Fitting an antibody to a Brevundimonas helix-turn-helix protein

An aspartate sits next to a proline in a surface loop of our target, a helix-turn-helix domain-containing protein from Brevundimonas sp. The starting antibody Fv meets it with lysine and arginine side chains, and spreads from there across the neighbouring helices.

The target sequence: MHFRPAANDVLVAEDLAFVQWFGVSAGRARVLSMLWRAQGEIVSASCFGLSRRSVYVYVSELRMALDPGAIHTRSKSGYALTQSGLDECRAALGAMHRWWSSEAAESRSLAA

The starting Fv: VH: QVQLQQSGAELVRPGTSVKISCKASGYTPPKFRIGWVKQRPGHGLEWIGDINLGGGYTNYNEKFKGKATLTADTSSSTAYMQLSSLTSEDSAVYFCATYYLGNQYWGQGTTLTVSS VL: DIQMTQSSSSFSVSLGDRTTITCKASEDIEFALAWFQQKPGNAPRLLISGADDLHTGVPSRFSGSGSGKDYTLSITSLQTEDVATYYCQQYGVYYKTFGGGTKLEIK

Numbering is sequential along each chain, and antibody residues are marked VH or VL. Every structure here is computed, and every effect comes from a model's assessment of the interface, not from measurement. Each variant is made from the incumbent, the best design so far, and compared with it.

What is the expected effect of VH P30K on binding?

Result: Essentially none is expected, so the starting design remains the incumbent. The CDR-H1 proline rests against target W21 and W99. The lysine variant cannot be placed reliably, so contacts do not explain the tie.

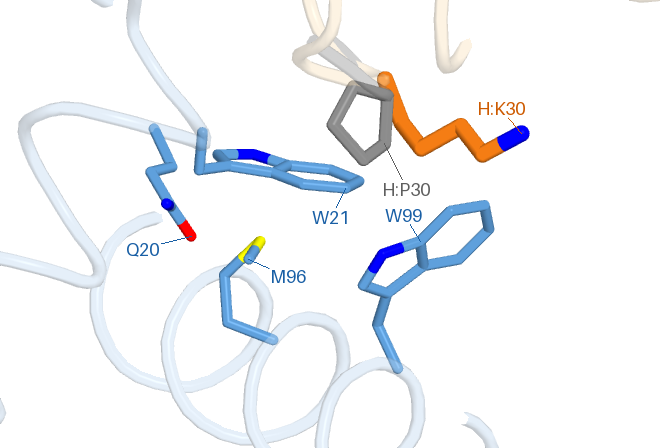
VH P30K near target W21 and W99, with the old side chain gray, the new one orange and target residues blue. Throughout, dashed lines are the polar contacts of just the one model drawn; the text goes by what most predictions agree on, which may be fewer bonds.

Is VL G92E a neutral change?

Result: No, it is predicted to be detrimental. This CDR-L3 glycine only grazes target R63. A glutamate might seem a natural partner for that arginine, but the variant has no dependable pose to show whether they meet.

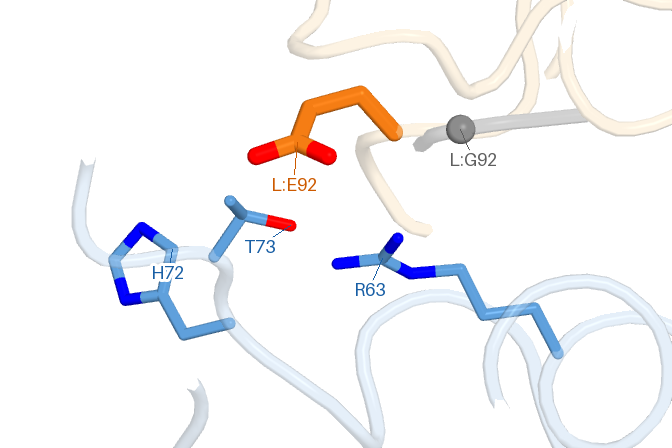
VL G92E beside target R63, H72 and T73.

Which way does VH N59L/G102D shift affinity?

Result: Sharply upward in the prediction, making this the incumbent. In CDR-H2, leucine lies against target P68 as asparagine did. In CDR-H3, a glycine that hardly reached target G23 becomes an aspartate that hydrogen-bonds to target S25 and forms a salt bridge with R28, despite the like charge of nearby E61. These bonds plausibly help, but both mutations arrive together and the pose also shifts.

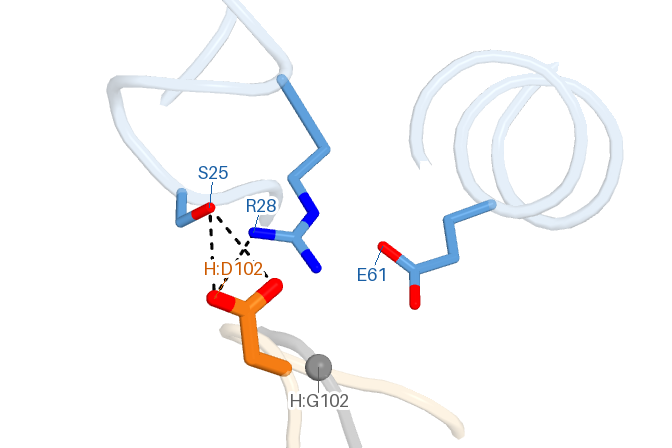
VH G102D among target S25, R28 and E61.

What should VH Y57D/D102G do to binding?

Result: It is expected to weaken binding. The CDR-H2 tyrosine covers target D67 and P68, whereas aspartate puts a negative charge beside D67. Glycine at VH 102 meanwhile gives up target S25 and R28. Either repulsion or lost bonds could be responsible.

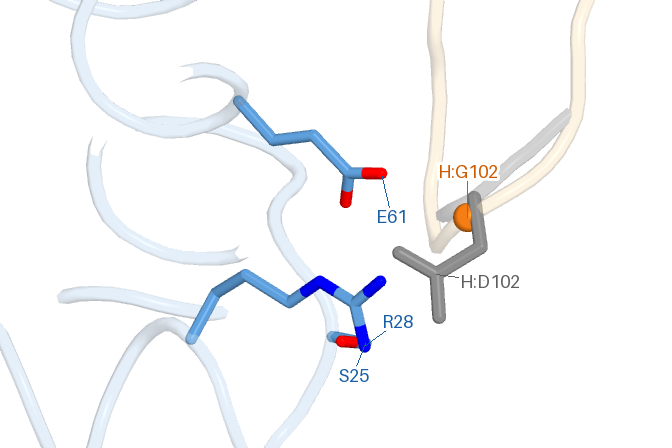
VH D102G with target S25, R28 and E61.

Does VH D102S leave binding unchanged?

Result: No, the model counts it as harmful. Serine keeps the hydrogen bond to target S25 but loses the packing and salt bridge with R28. This single mutation suggests that pairing with the arginine is worth more than escaping the charge of target E61.

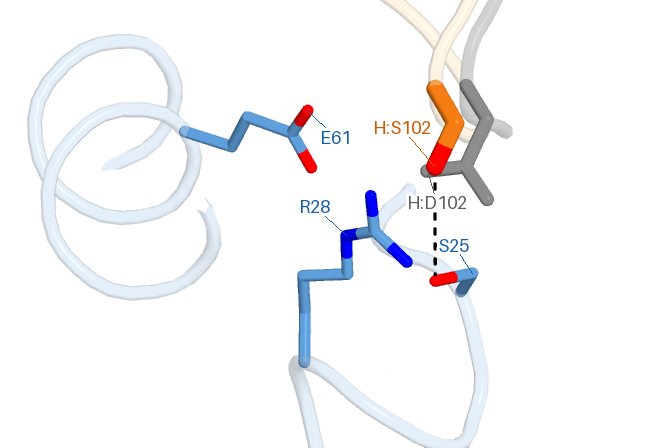
VH D102S next to target S25, R28 and E61.

In which direction does VL E30Y move affinity?

Result: Predicted affinity rises, and the variant takes over as incumbent. Since the pose shift, this CDR-L1 glutamate has leaned on target Y56, and tyrosine keeps the same partner. An aromatic ring probably makes a better surface for that helix tyrosine than a charged carboxylate does.

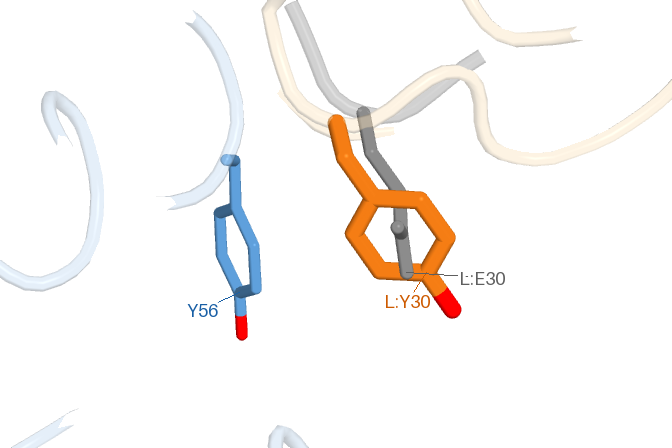
VL E30Y against target Y56.

How is VL Y30R/F31G/G50I/G92D expected to affect binding?

Result: It is expected to diminish binding greatly. The variant removes the CDR-L1 rings that cover target Y56 and R53. It also adds bulk at the CDR-L2 glycine whose backbone bonds to target R53, and a charge near target S60. No trustworthy pose emerges, and the blame cannot be divided.

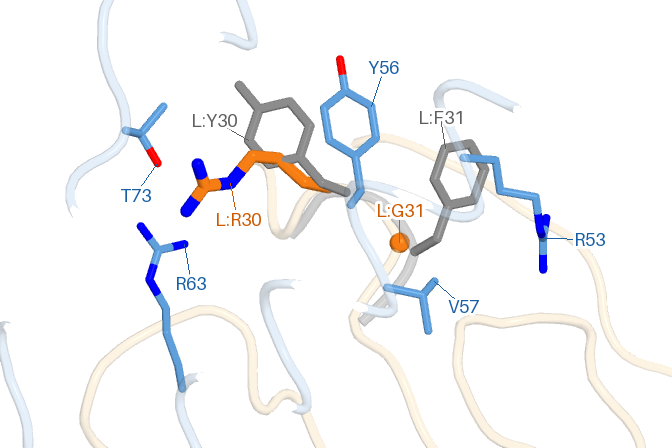
VL Y30R and F31G near target R53 and Y56, with the variant laid onto the earlier pose.

Is VL D52E neutral for binding?

Result: No, it is predicted to be beneficial and becomes the incumbent. Both acids at this CDR-L2 position press against target R53 and form a salt bridge with it. The contacts do not distinguish them, though glutamate's extra methylene may allow a more comfortable geometry.

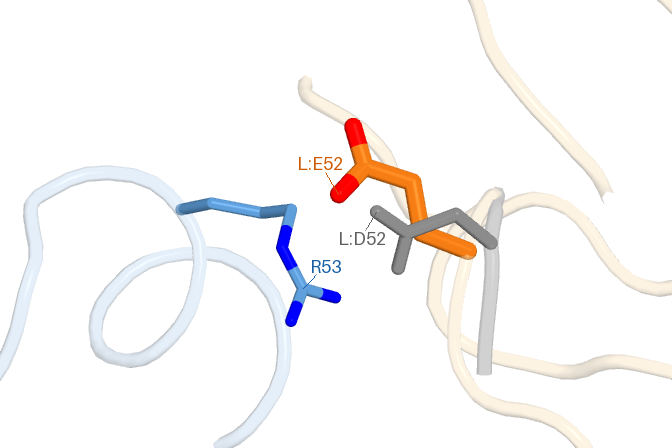
VL D52E facing target R53.

Does VH Y57S push affinity up or down?

Result: Neither, as computed affinity stays about level, and the incumbent holds. Serine trades the ring's packing on target D67 and P68 for a hydrogen bond to D67. Elsewhere, VH Y99 loses its hydrogen bond to target E61. A small polar residue appears to serve as well as tyrosine here.

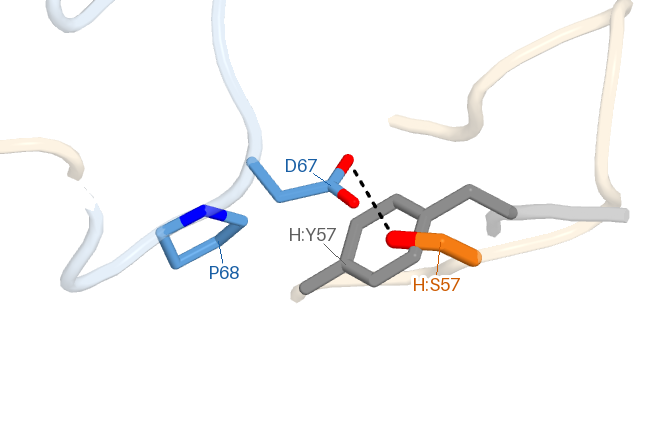
VH Y57S by target D67 and P68.

What effect should we expect from VH Y99F?

Result: No real change is expected, and the mutation is not kept. The incumbent's CDR-H3 tyrosine hydrogen-bonds to target E61 and lies against E61 and M64. Phenylalanine makes no consistent contact, which suggests that these interactions contribute less than their appearance implies.

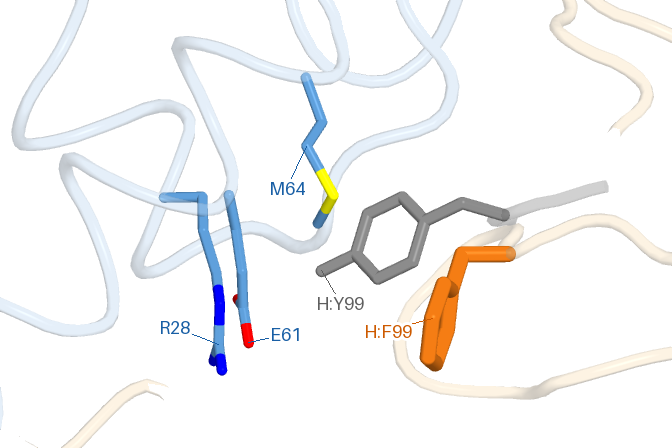
VH Y99F near target R28, E61 and M64.

Is VL S49F a neutral substitution?

Result: No, it is predicted to be severely detrimental. This framework serine, just before CDR-L2, skims target E61. Phenylalanine brushes target R28, R53 and E61 without settling against any of them. The contacts leave the size of the loss unexplained, but a bulky, nonpolar ring may disturb the charge pairs nearby.

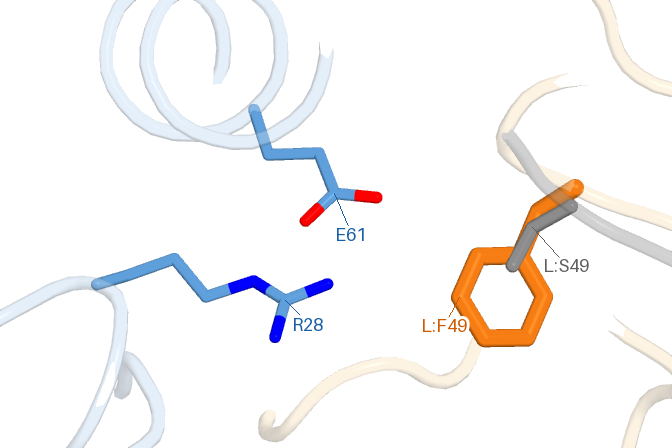
VL S49F beside target R28 and E61.

Where does affinity go with VH K31S/Y57S plus VL F31Y/G92H?

Result: It goes up in the model, and all four mutations enter the incumbent. In CDR-H1, VH S31 gives up lysine's salt bridges to target D67 and E88, but keeps the backbone hydrogen bond to W21 and the packing on W21 and F22. VH S57 touches target D67 but no longer P68. VL Y31 covers target R53 and Y56 as phenylalanine did, and VL H92 lightly brushes S60 and R63.

Neighbours gain contacts too: VH R33 packs on target D67, VH N52 hydrogen-bonds to it, and VL Y94 reaches target R63. No one mutation can claim the gain, but the lysine's salt bridges appear dispensable in this setting.

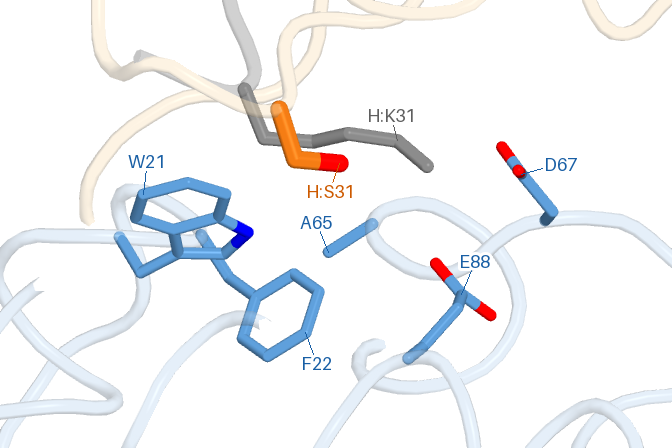
VH K31S with target W21, F22, D67 and E88.

What is VH Y100E/L101P expected to do?

Result: It is expected to reduce binding. In CDR-H3, Y100 rests on target G23, while L101 covers G23 and V24 and makes a backbone hydrogen bond with G23. Glutamate finds no steady partner, and proline, which has no backbone NH to donate, touches target E61 instead. VH R33 and Y99 also lose some packing. Losing hold of the glycine loop is a likely cause.

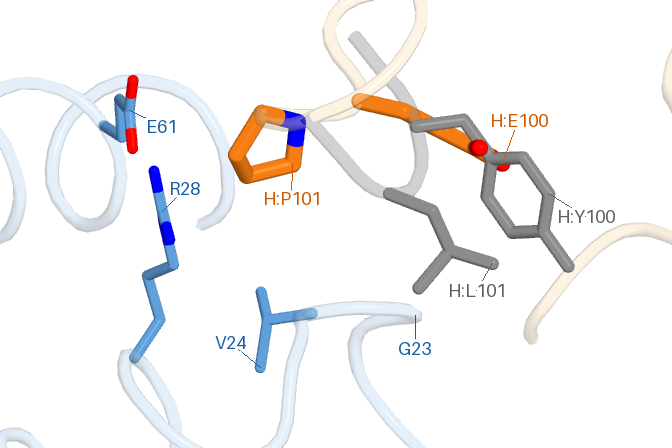
VH Y100E and L101P near target G23, V24 and E61, with the old binder laid onto the new pose.

Is VH S57Y/D102G with VL Y31F/Y94S neutral overall?

Result: No, the prediction is unfavourable. VH Y57 regains target P68 and VL F31 keeps the same partners, but VH G102 again abandons target S25 and R28. In CDR-L3, Y94 spans target R63, P68 and G69 and hydrogen-bonds to the backbone of G69 and A70, while serine retains only P68. VH R33 also loses its packing on target D67. The losses at VH 102 and VL 94 are the likeliest suspects.

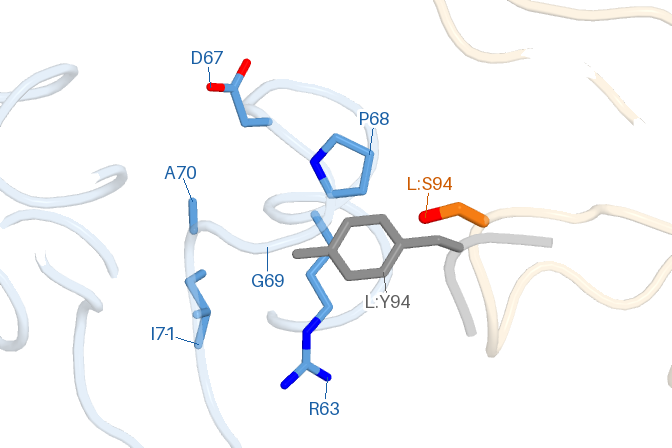
VL Y94S along target R63, P68, G69 and A70.

How does affinity respond to VH S57G/L59I/Y99L with VL G50D?

Result: Predicted affinity drops steeply. In the incumbent, the VH positions touch target D67, P68, E61 and M64, and the backbone of VL G50 bonds to target R53. The variant has no reliable pose, so we cannot tell which of these contacts fail.

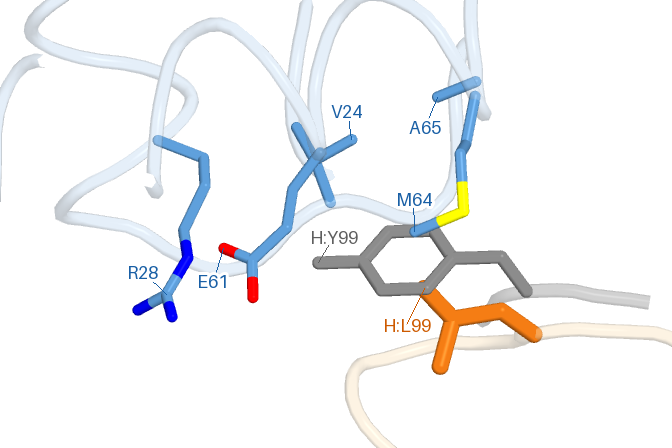
VH Y99L near target E61 and M64, with the variant laid onto the earlier pose.

What is the likely effect of VH R33K/Y100H/D102Y with VL Y31M?

Result: Binding is expected to weaken greatly. The mutations alter the salt-bridge partner of target D67, remove the acid facing R28, and replace the tyrosines on G23 and on R53 and Y56. The pose is too uncertain to read, and lysine's retained charge cannot be judged in such company.

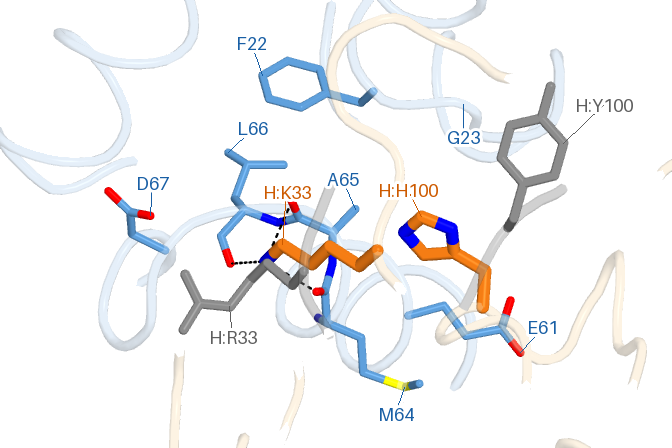
VH R33K and Y100H near target G23, M64 and D67.

Is VH L101Q a neutral swap?

Result: No, it is computed to be detrimental. Glutamine preserves the backbone hydrogen bond with target G23 but loses leucine's packing on G23 and V24. CDR-H1 rearranges too: VH Y27 loses its bond to target Q20, VH T28 and P29 pick up Q20, and P29 leaves target F22 and G23 for W99. The backbone bond alone seems insufficient without a nonpolar side chain against the loop.

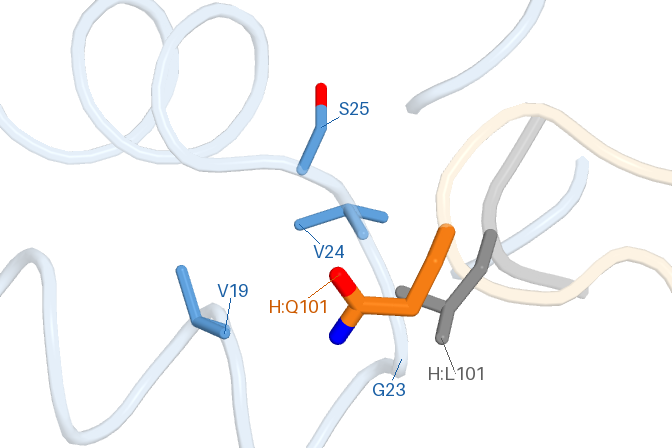
VH L101Q beside target G23, V24 and S25.

Which way does VL Y30F/Y31P/G50S/Y94F take affinity?

Result: Far downward, according to the model. VL 30 and 94 lose their hydroxyls, the latter where tyrosine bonds to the backbone of target G69 and A70. Proline replaces the ring on target R53 and Y56, and VL 50 gains a side chain next to R53. Without a credible pose, no single cause can be identified.

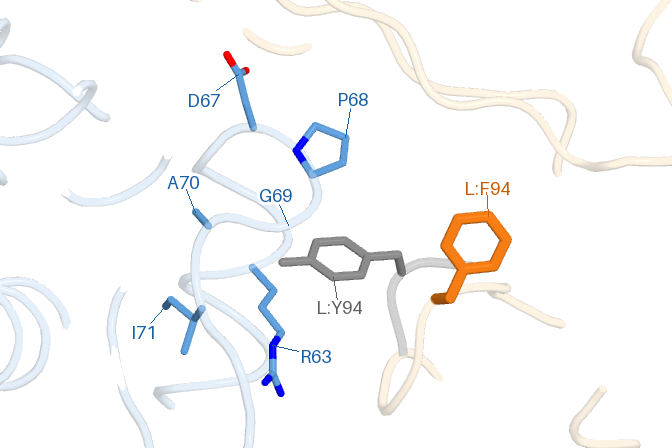
VL Y94F by target R63, P68, G69 and A70, with the variant laid onto the earlier pose.

The best design overall carries VH K31S/Y57S/N59L/G102D and VL E30Y/F31Y/D52E/G92H. It is predicted to bind far better than the start, with a confidently modelled interface.

Its sequence: VH: QVQLQQSGAELVRPGTSVKISCKASGYTPPSFRIGWVKQRPGHGLEWIGDINLGGGSTLYNEKFKGKATLTADTSSSTAYMQLSSLTSEDSAVYFCATYYLDNQYWGQGTTLTVSS VL: DIQMTQSSSSFSVSLGDRTTITCKASEDIYYALAWFQQKPGNAPRLLISGAEDLHTGVPSRFSGSGSGKDYTLSITSLQTEDVATYYCQQYHVYYKTFGGGTKLEIK

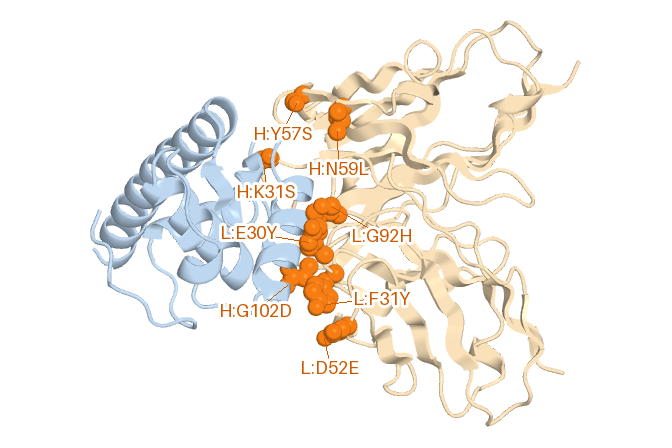
The final complex, with the target pale blue, the binder pale orange and side chains that differ from the start as orange spheres.

What does this target want? The predictions favour acids facing its helix arginines: aspartate at VH 102 for target R28, and glutamate at VL 52 for target R53, joined by VL D53. They also favour tyrosine at VL 30 against target Y56, and nonpolar leucine at VH 101 against target G23 and V24. Single mutations support these choices at VH 101 and 102 and at VL 30 and 52.

Other preferences rest on modelled contacts and combined mutations. The target D67 and P68 loop is held by VH R33, N52 and L59 and by VL Y94, whose hydroxyl suits the exposed backbone just beyond it. VH S31 holds target W21 and F22 without needing a charge, and an aromatic at VL 31 covers target R53 and Y56. VH 57 accepts tyrosine or serine, and VH 99 tyrosine or phenylalanine.

The predictions argue against a bulky ring at VL 49, glutamate at VL 92, glutamine at VH 101 and losing the charge at VH 102. More tentatively, they discourage an acid beside target D67 and replacing VL G50, although those changes appear only alongside others.